The surface this binder covers is built from the helices and an N-terminal loop of an HTH gntR-type domain-containing protein from Actinomycetes. Valines, a proline and a tryptophan provide nonpolar ground among arginines and glutamates. The binder is a helical miniprotein of 65 residues.

Target sequence: MQVDDTRPIWVQLVEEFRRRIVTGQWAPESRVPSVRELAQEAGVNPNTVQRALTELDRTGLTATERTAGRFVAAGAGTVEAIRRELAMGAARAYRDDAAAVGLNLDQAVDLLTECWPGAHGAGAGDHDDNQDDSDEH

Starting binder sequence: SPYMSDADIFDEFERFVKEEGFDFTLDELYDNFSDLYREFGLERLNAMSEEEREAAYRAVVEARQ

The two are predicted to dock like this:
């Protein structure tokens, strides 16, 4: 995991752990790795991991069972809500970056469609001959 | 209280947001807190009085409106 030193590490861990739940890397009702395991994986202080997991518990994404550990507790509706939040965040960032280089909405959507996995098999649209990767090897 | 950790500041900031009636999703809360942290940092926030921190919290939240 890459750490951004401009903001608290535990916040970044919360965001990463939310992504793991949304993507199913941490499956519903599965056991969440221990504080020690996550600290070792992320290369961070165990107390920082504990703060992040406490936040997941508080927000209902995980639940602690006294002797059994911590488990993914997010229901399907909660997972879908988080997926939408994460996707909207990415969409806004793309919008801002695309607008910054002068793209309008139609152009931005066209590029997103063009780069989408599997879009190449659908018969590529008629685009300009600039710097596509087929000629630059 | 003496020294506030980044988690203590987050808890205070979240209370401010709720008491002032801002309707944030969790992602918005984390984003606004991240902006606060980037603008000031833990050392400067700890040098502030409670009133000064509230003014900082308000400024950050209102800048994103």
């Amino acid at each position: 995991m890459q750490v951004d030193d401009t903001r608290p590490i535990w916040v970044q861990l919360v965001e990463e752990f939310r992504r793991r739940i949304v993507t199913g890397q941490w499956a519903p009702e599965s056991r969440v790795p221990s504080v020690r395991e996550l600290a070792q994986e992320a290369g961070v202080n165990p107390n920082t991991v504990q703060r992040a997991l406490t936040e997941l518990d508080r927000t209902g994404l995980t639940a602690t069972e006294r002797t059994a550990g911590r488990f993914v507790a997010a229901g399907a509706g909660t997972v879908e809500a988080i997926r939408r939040e994460l996707a909207m965040g990415a969409a806004r960032a793309y919008r801002d970056d695309a607008a910054a280089v002068g793209l309008n909405l139609d152009q931005a959507v066209d590029l997103l469609t063009e780069c989408w996995p599997g879009a190449h098999g659908a018969g590529a649209g008629d685009h300009d001959d600039n710097q596509d990767d087929s000629d630059e090897h | 209280s003496p020294y506030m950790s980044d988690a203590d500041i987050f808890d205070e900031f979240e209370r401010f947001v709720k008491e002032e009636g801002f309707d944030f999703t969790l992602d918005e809360l984390y984003d606004n807190f991240s902006d606060l942290y980037r603008e000031f940092g833990l050392e400067r926030l700890n040098a502030m009085s409670e009133e000064e921190r509230e003014a900082a919290y308000r400024a950050v939240v209102e800048a994103r409106q």

Every structure here is computed, and every effect reflects a computed assessment of the interface, not a measurement. Each trial makes one change to the working design, the best so far, and is compared with it. The starting binder is the first working design.

The first trial is F33W, and modeling suggests that the binder loses much of its affinity. F33, on the binder's second helix, rests against target P8 and V11, a nonpolar patch well suited to a phenyl ring. With tryptophan, the binder cannot be placed reliably on the target. The larger indole may not fit the space, and the change is dropped.

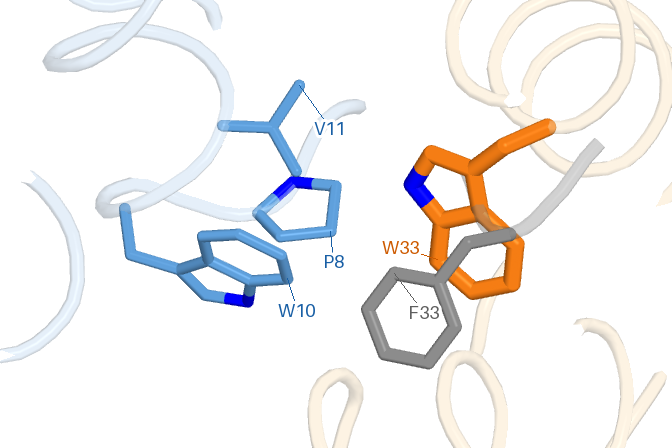
F33W beside target P8, W10 and V11, with the old side chain gray, the new one orange and the target's residues blue. These views use one predicted model apiece and draw its polar contacts as dashes; a bond that most other predictions lack is treated as absent in the text.

Applied to this binder, Y37Q is predicted to be very detrimental to binding. Y37, one turn farther along the same helix, lies across T6, R7 and P8 of the target's loop. The variant's placement is uncertain, but a flexible amide presumably cannot cover that loop as a broad aromatic ring does. Tyrosine stays.

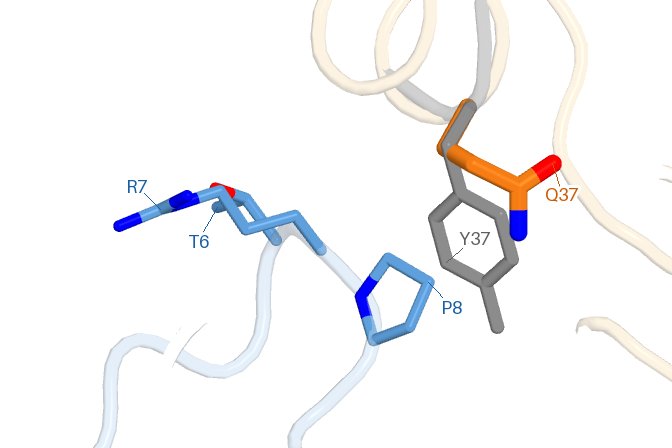
Y37Q, laid onto the earlier design's pose, with target T6, R7 and P8.

D6N is likely, by prediction, to bind far more weakly than the working design. D6, on the binder's first helix, touches target P8 and hydrogen bonds to target W10. Asparagine has nearly the same shape, yet yields no dependable model of the complex. The charged carboxylate may be the better acceptor for the tryptophan's NH, and it is retained.

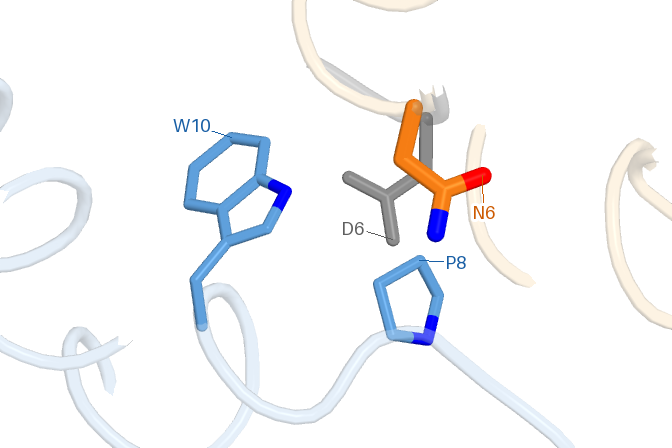
D6N, laid onto the earlier design's pose, with target P8 and W10.

D11Q probably impairs binding, according to the model. Binder D11, also on the first helix, forms a salt bridge with target R51. Glutamine removes the charge and lengthens the side chain, and the variant's position on the target becomes unclear. Either difference could be responsible, and the change is set aside.

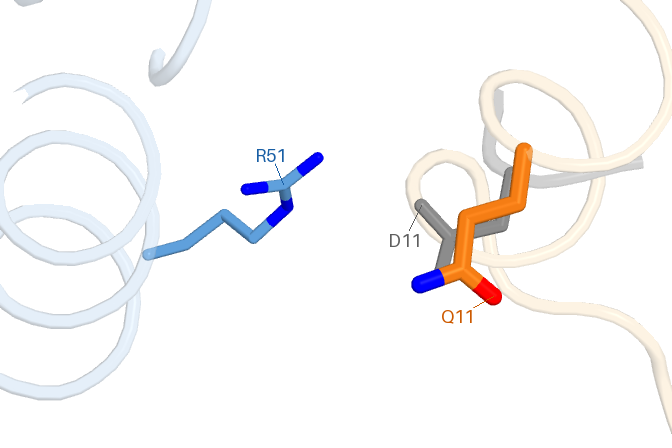
D11Q beside target R51.

As a result of F33Q, predicted affinity falls sharply. A polar amide replaces the ring that meets target P8 and V11, and no trustworthy arrangement emerges. Since a larger aromatic also fares badly, this patch seems to demand both nonpolar character and a particular shape. F33 remains.

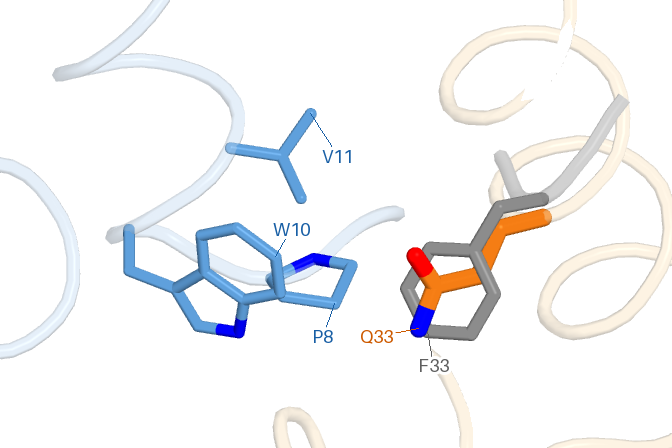
F33Q, laid onto the earlier design's pose, with target P8, W10 and V11.

With L26Q, modeling suggests a large loss of affinity. L26, at the start of the binder's second helix, leans on target T59. The variant cannot be positioned with any assurance. An amide pays a price for leaving water unless it finds hydrogen-bond partners, which may be the difficulty here. The change is not adopted.

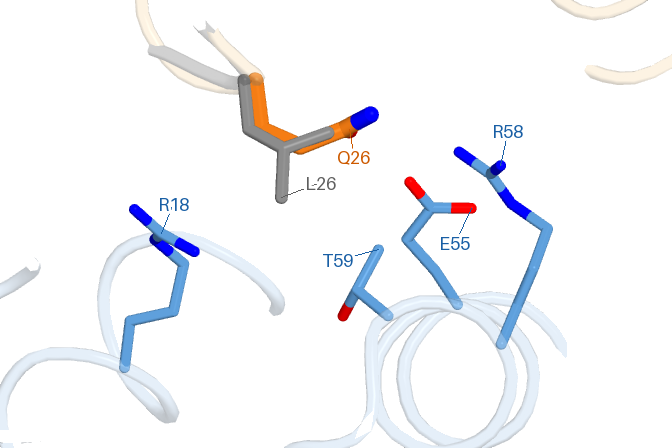
L26Q, laid onto the earlier design's pose, with target R18, E55, R58 and T59.

S34N is predicted to be strongly detrimental to binding. Binder S34, on the second helix, sits against target R7. Asparagine keeps the position polar but adds bulk, and leaves the complex poorly defined. A close fit against the arginine could explain the result. Serine is kept.

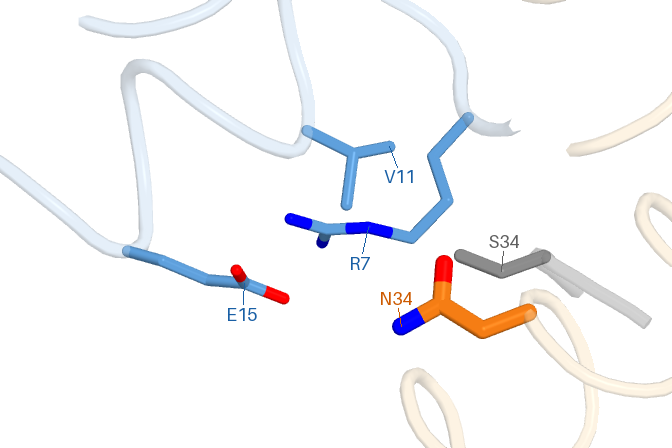
S34N beside target R7, V11 and E15.

Relative to the working design, S34A is expected to be much worse for binding. Alanine removes only the hydroxyl from the side chain next to target R7, yet the binder has no convincing placement. Crowding cannot explain both substitutions, so the position appears to need a hydroxyl on a small side chain. S34 again stays.

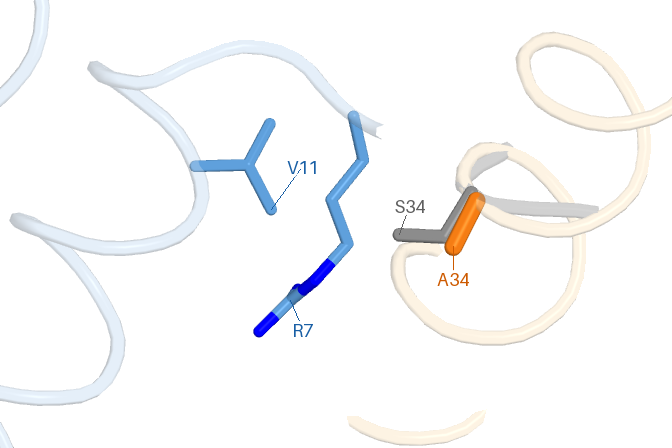
S34A, laid onto the earlier design's pose, with target R7 and V11.

D27S probably improves binding greatly, the model indicates. D27, near the start of the binder's second helix, forms a salt bridge with target R18 but also presses its negative charge against target E85. Serine hydrogen bonds to both, stays in close contact with E85, and adds a hydrogen bond to it involving the backbone. A hydroxyl can both donate and accept, so it suits a site flanked by opposite charges, and relief from repulsion plausibly outweighs the lost salt bridge. The working design now carries S27.

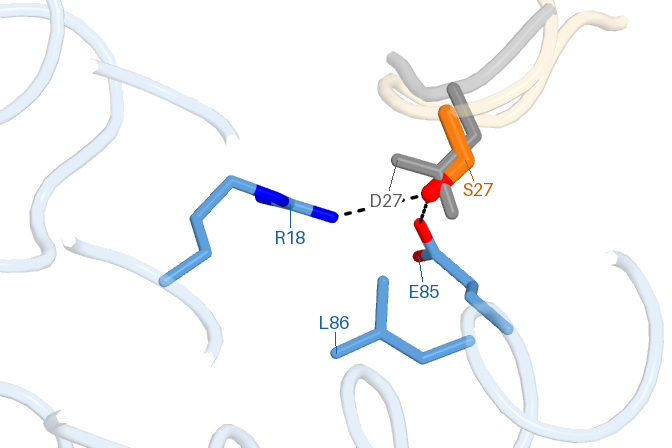
D27S beside target R18, E85 and L86.

As a result of Y37H, computed affinity decreases. Histidine still lies against target R7 and P8, but loses the tyrosine's contact with target T6. Taken with the glutamine result, this suggests that covering the loop requires a ring with the reach of tyrosine, which is retained.

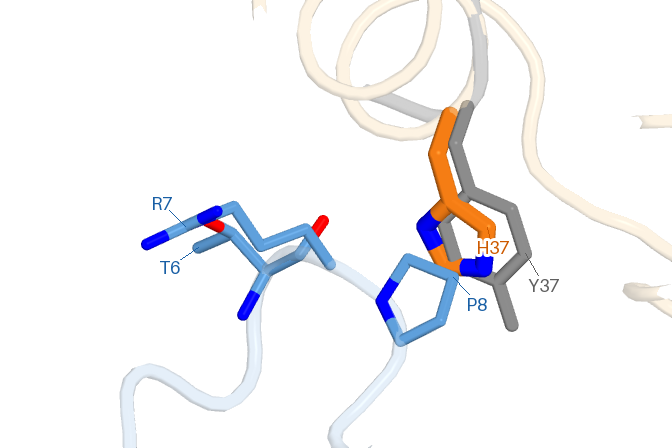
Y37H beside target T6, R7 and P8.

Modeling suggests that, upon L26M, the binder gains affinity. Methionine rests on target T59 just as leucine does, so the contacts alone do not explain the gain. Its flexible, unbranched chain may settle more closely while preserving the nonpolar character that glutamine lacks. M26 joins S27 in the working design.

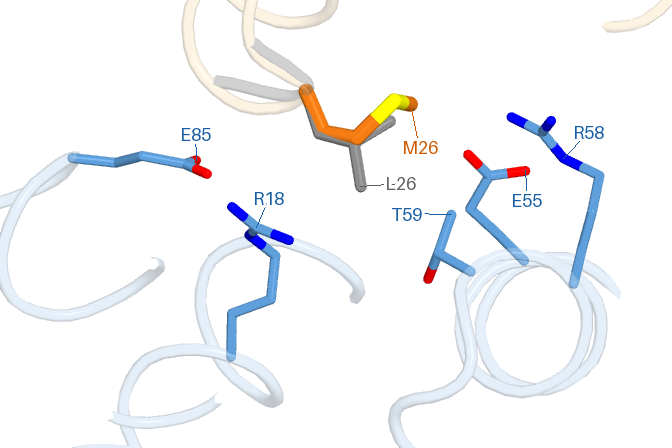
L26M beside target R18, E55, R58, T59 and E85.

S49T is predicted to be neutral for binding. Position 49 lies in a binder loop, where neither serine nor threonine makes lasting contact with the target. The extra methyl group apparently has nothing to act on, and the working design is unchanged.

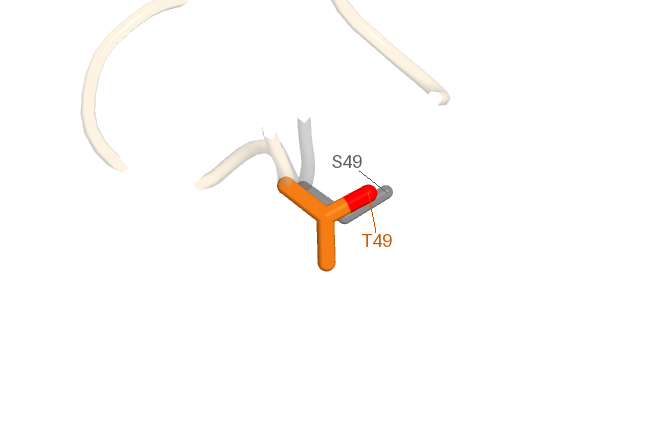
S49T, with no target residue close enough to be drawn.

F33E is likely, in the model, to be highly detrimental to binding. It offers a carboxylate to target P8 and V11, whose side chains cannot compensate a charge, and the binder's placement becomes unreliable. The cost of stripping water from the acid probably adds to the loss of the ring. Phenylalanine stays.

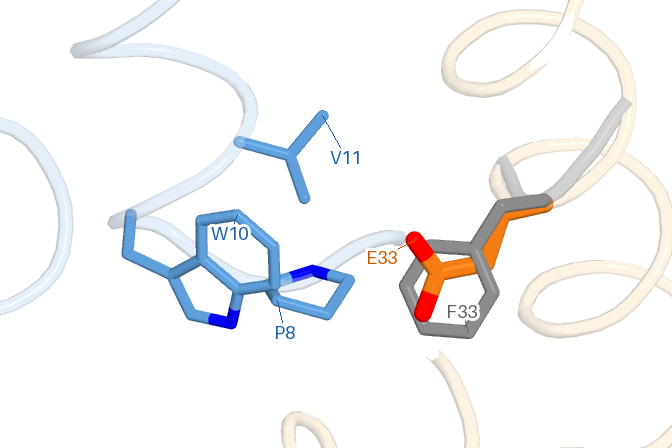
F33E, laid onto the earlier design's pose, with target P8, W10 and V11.

E28D probably makes no difference to predicted binding. In the working design, E28 on the second helix forms a salt bridge with target R92, and the shorter aspartate keeps it. The long, mobile arginine can presumably meet either acid. With no clear gain, E28 is retained.

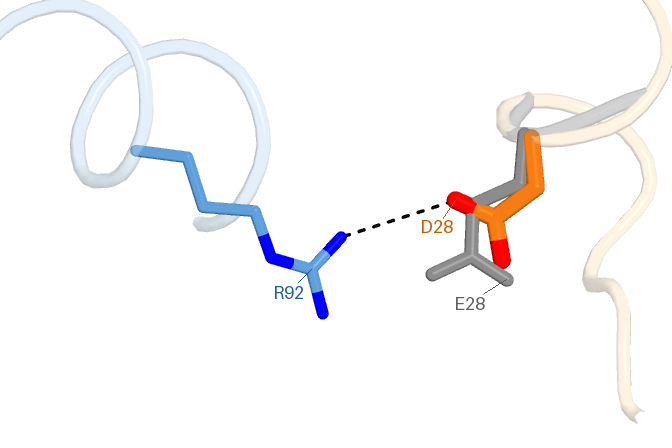
E28D beside target R92.

With F33R, predicted affinity drops steeply. Arginine brings a long, positively charged chain to the patch at target P8 and V11, and the model finds no credible arrangement. Both charges, a neutral amide and a larger ring all fare badly here, which points to a close nonpolar fit for phenylalanine. The change is discarded.

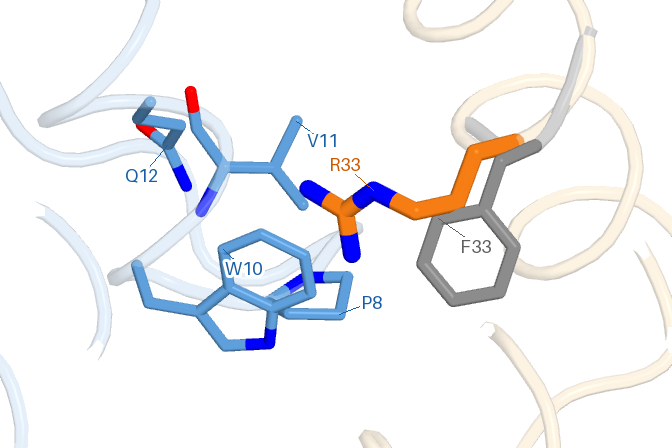
F33R, laid onto the earlier design's pose, with target P8, W10, V11 and Q12.

Upon D31H, modeling suggests, the binder retains about the same affinity. D31, on its second helix, lies near the like charge of target E15. Histidine removes that pairing but makes no persistent contact of its own, while elsewhere binder D11 gains a salt bridge with target R51. These seemingly helpful shifts bring no clear benefit, so the repulsion may be mild, and D31 stays.

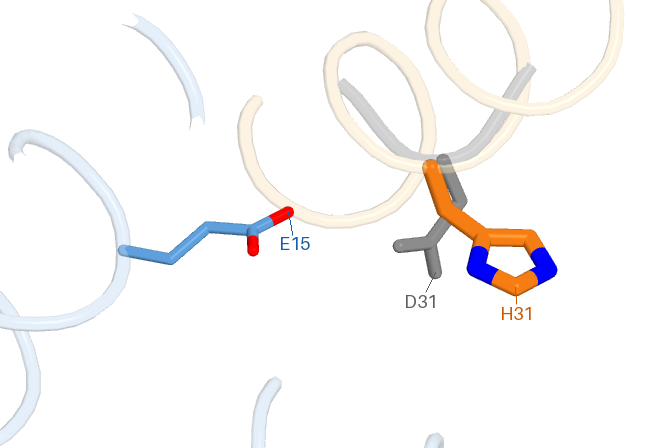
D31H beside target E15.

Applied to the working design, E28Q is predicted to have little effect on binding. The salt bridge with target R92 disappears, and glutamine only grazes the arginine. As the outcome is similar with either acid or the amide, this bridge seems to contribute little. The change is not carried forward.

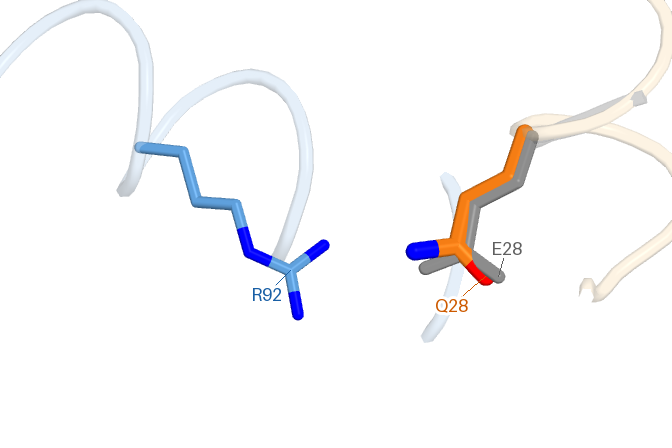
E28Q beside target R92.

D11N is expected to be neutral for binding relative to the working design. In this design binder D11 only brushes target R51, and asparagine does the same, so the charge appears dispensable. The earlier loss with glutamine may reflect its greater length, or the fact that it was tested in the starting binder, where the salt bridge is formed. Aspartate is kept.

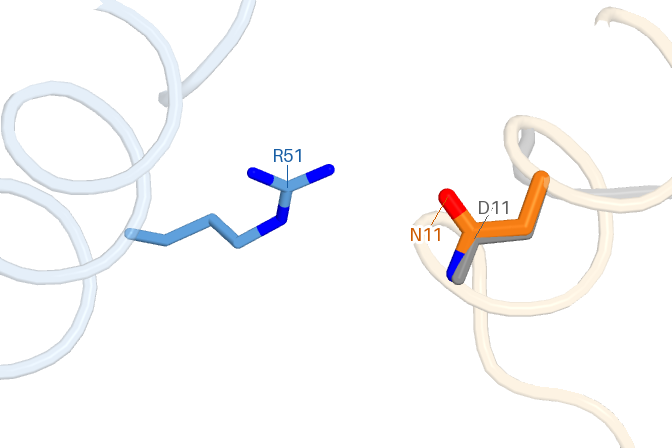
D11N beside target R51.

The best design overall carries D27S and L26M. It is predicted to bind far better than the starting binder, and its interface is modeled with confidence.

Final binder sequence: SPYMSDADIFDEFERFVKEEGFDFTMSELYDNFSDLYREFGLERLNAMSEEEREAAYRAVVEARQ

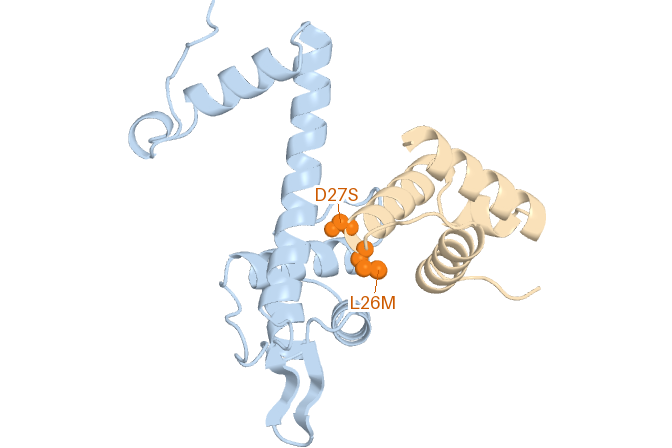
The whole final complex, with the target pale blue, the binder pale orange and the side chains that differ from the start as orange spheres.

At the target's N-terminal loop and the adjoining helix, the predictions favor closely matched side chains. Binder position 33 needs phenylalanine against target P8 and V11, and position 37 does best with tyrosine spanning target T6, R7 and P8. Position 34 favors serine, which hydrogen bonds to target R7 in the final model, and position 6 favors aspartate as the partner for target W10. Binder F10 on target W10, Y30 against target V14, R18 and E55, and the salt bridges from binder E14 to target R58 and binder R38 to target D4 also belong to the interface, though no trial tests them.

At the start of the binder's second helix, the predictions favor a flexible nonpolar side chain at position 26, methionine over leucine, against target T59. Position 27 is best served by a small, neutral hydroxyl that can engage both target R18 and E85. Positions 28, 31 and 49 tolerate the changes tried, and position 11 accepts asparagine. The choices to avoid are polar, charged or oversized residues at 33, smaller side chains at 37, amides at 6, 26 and 34, alanine at 34, and possibly glutamine at 11. An acid pressed against target E85 is also disfavored, even when it forms a salt bridge on its other side.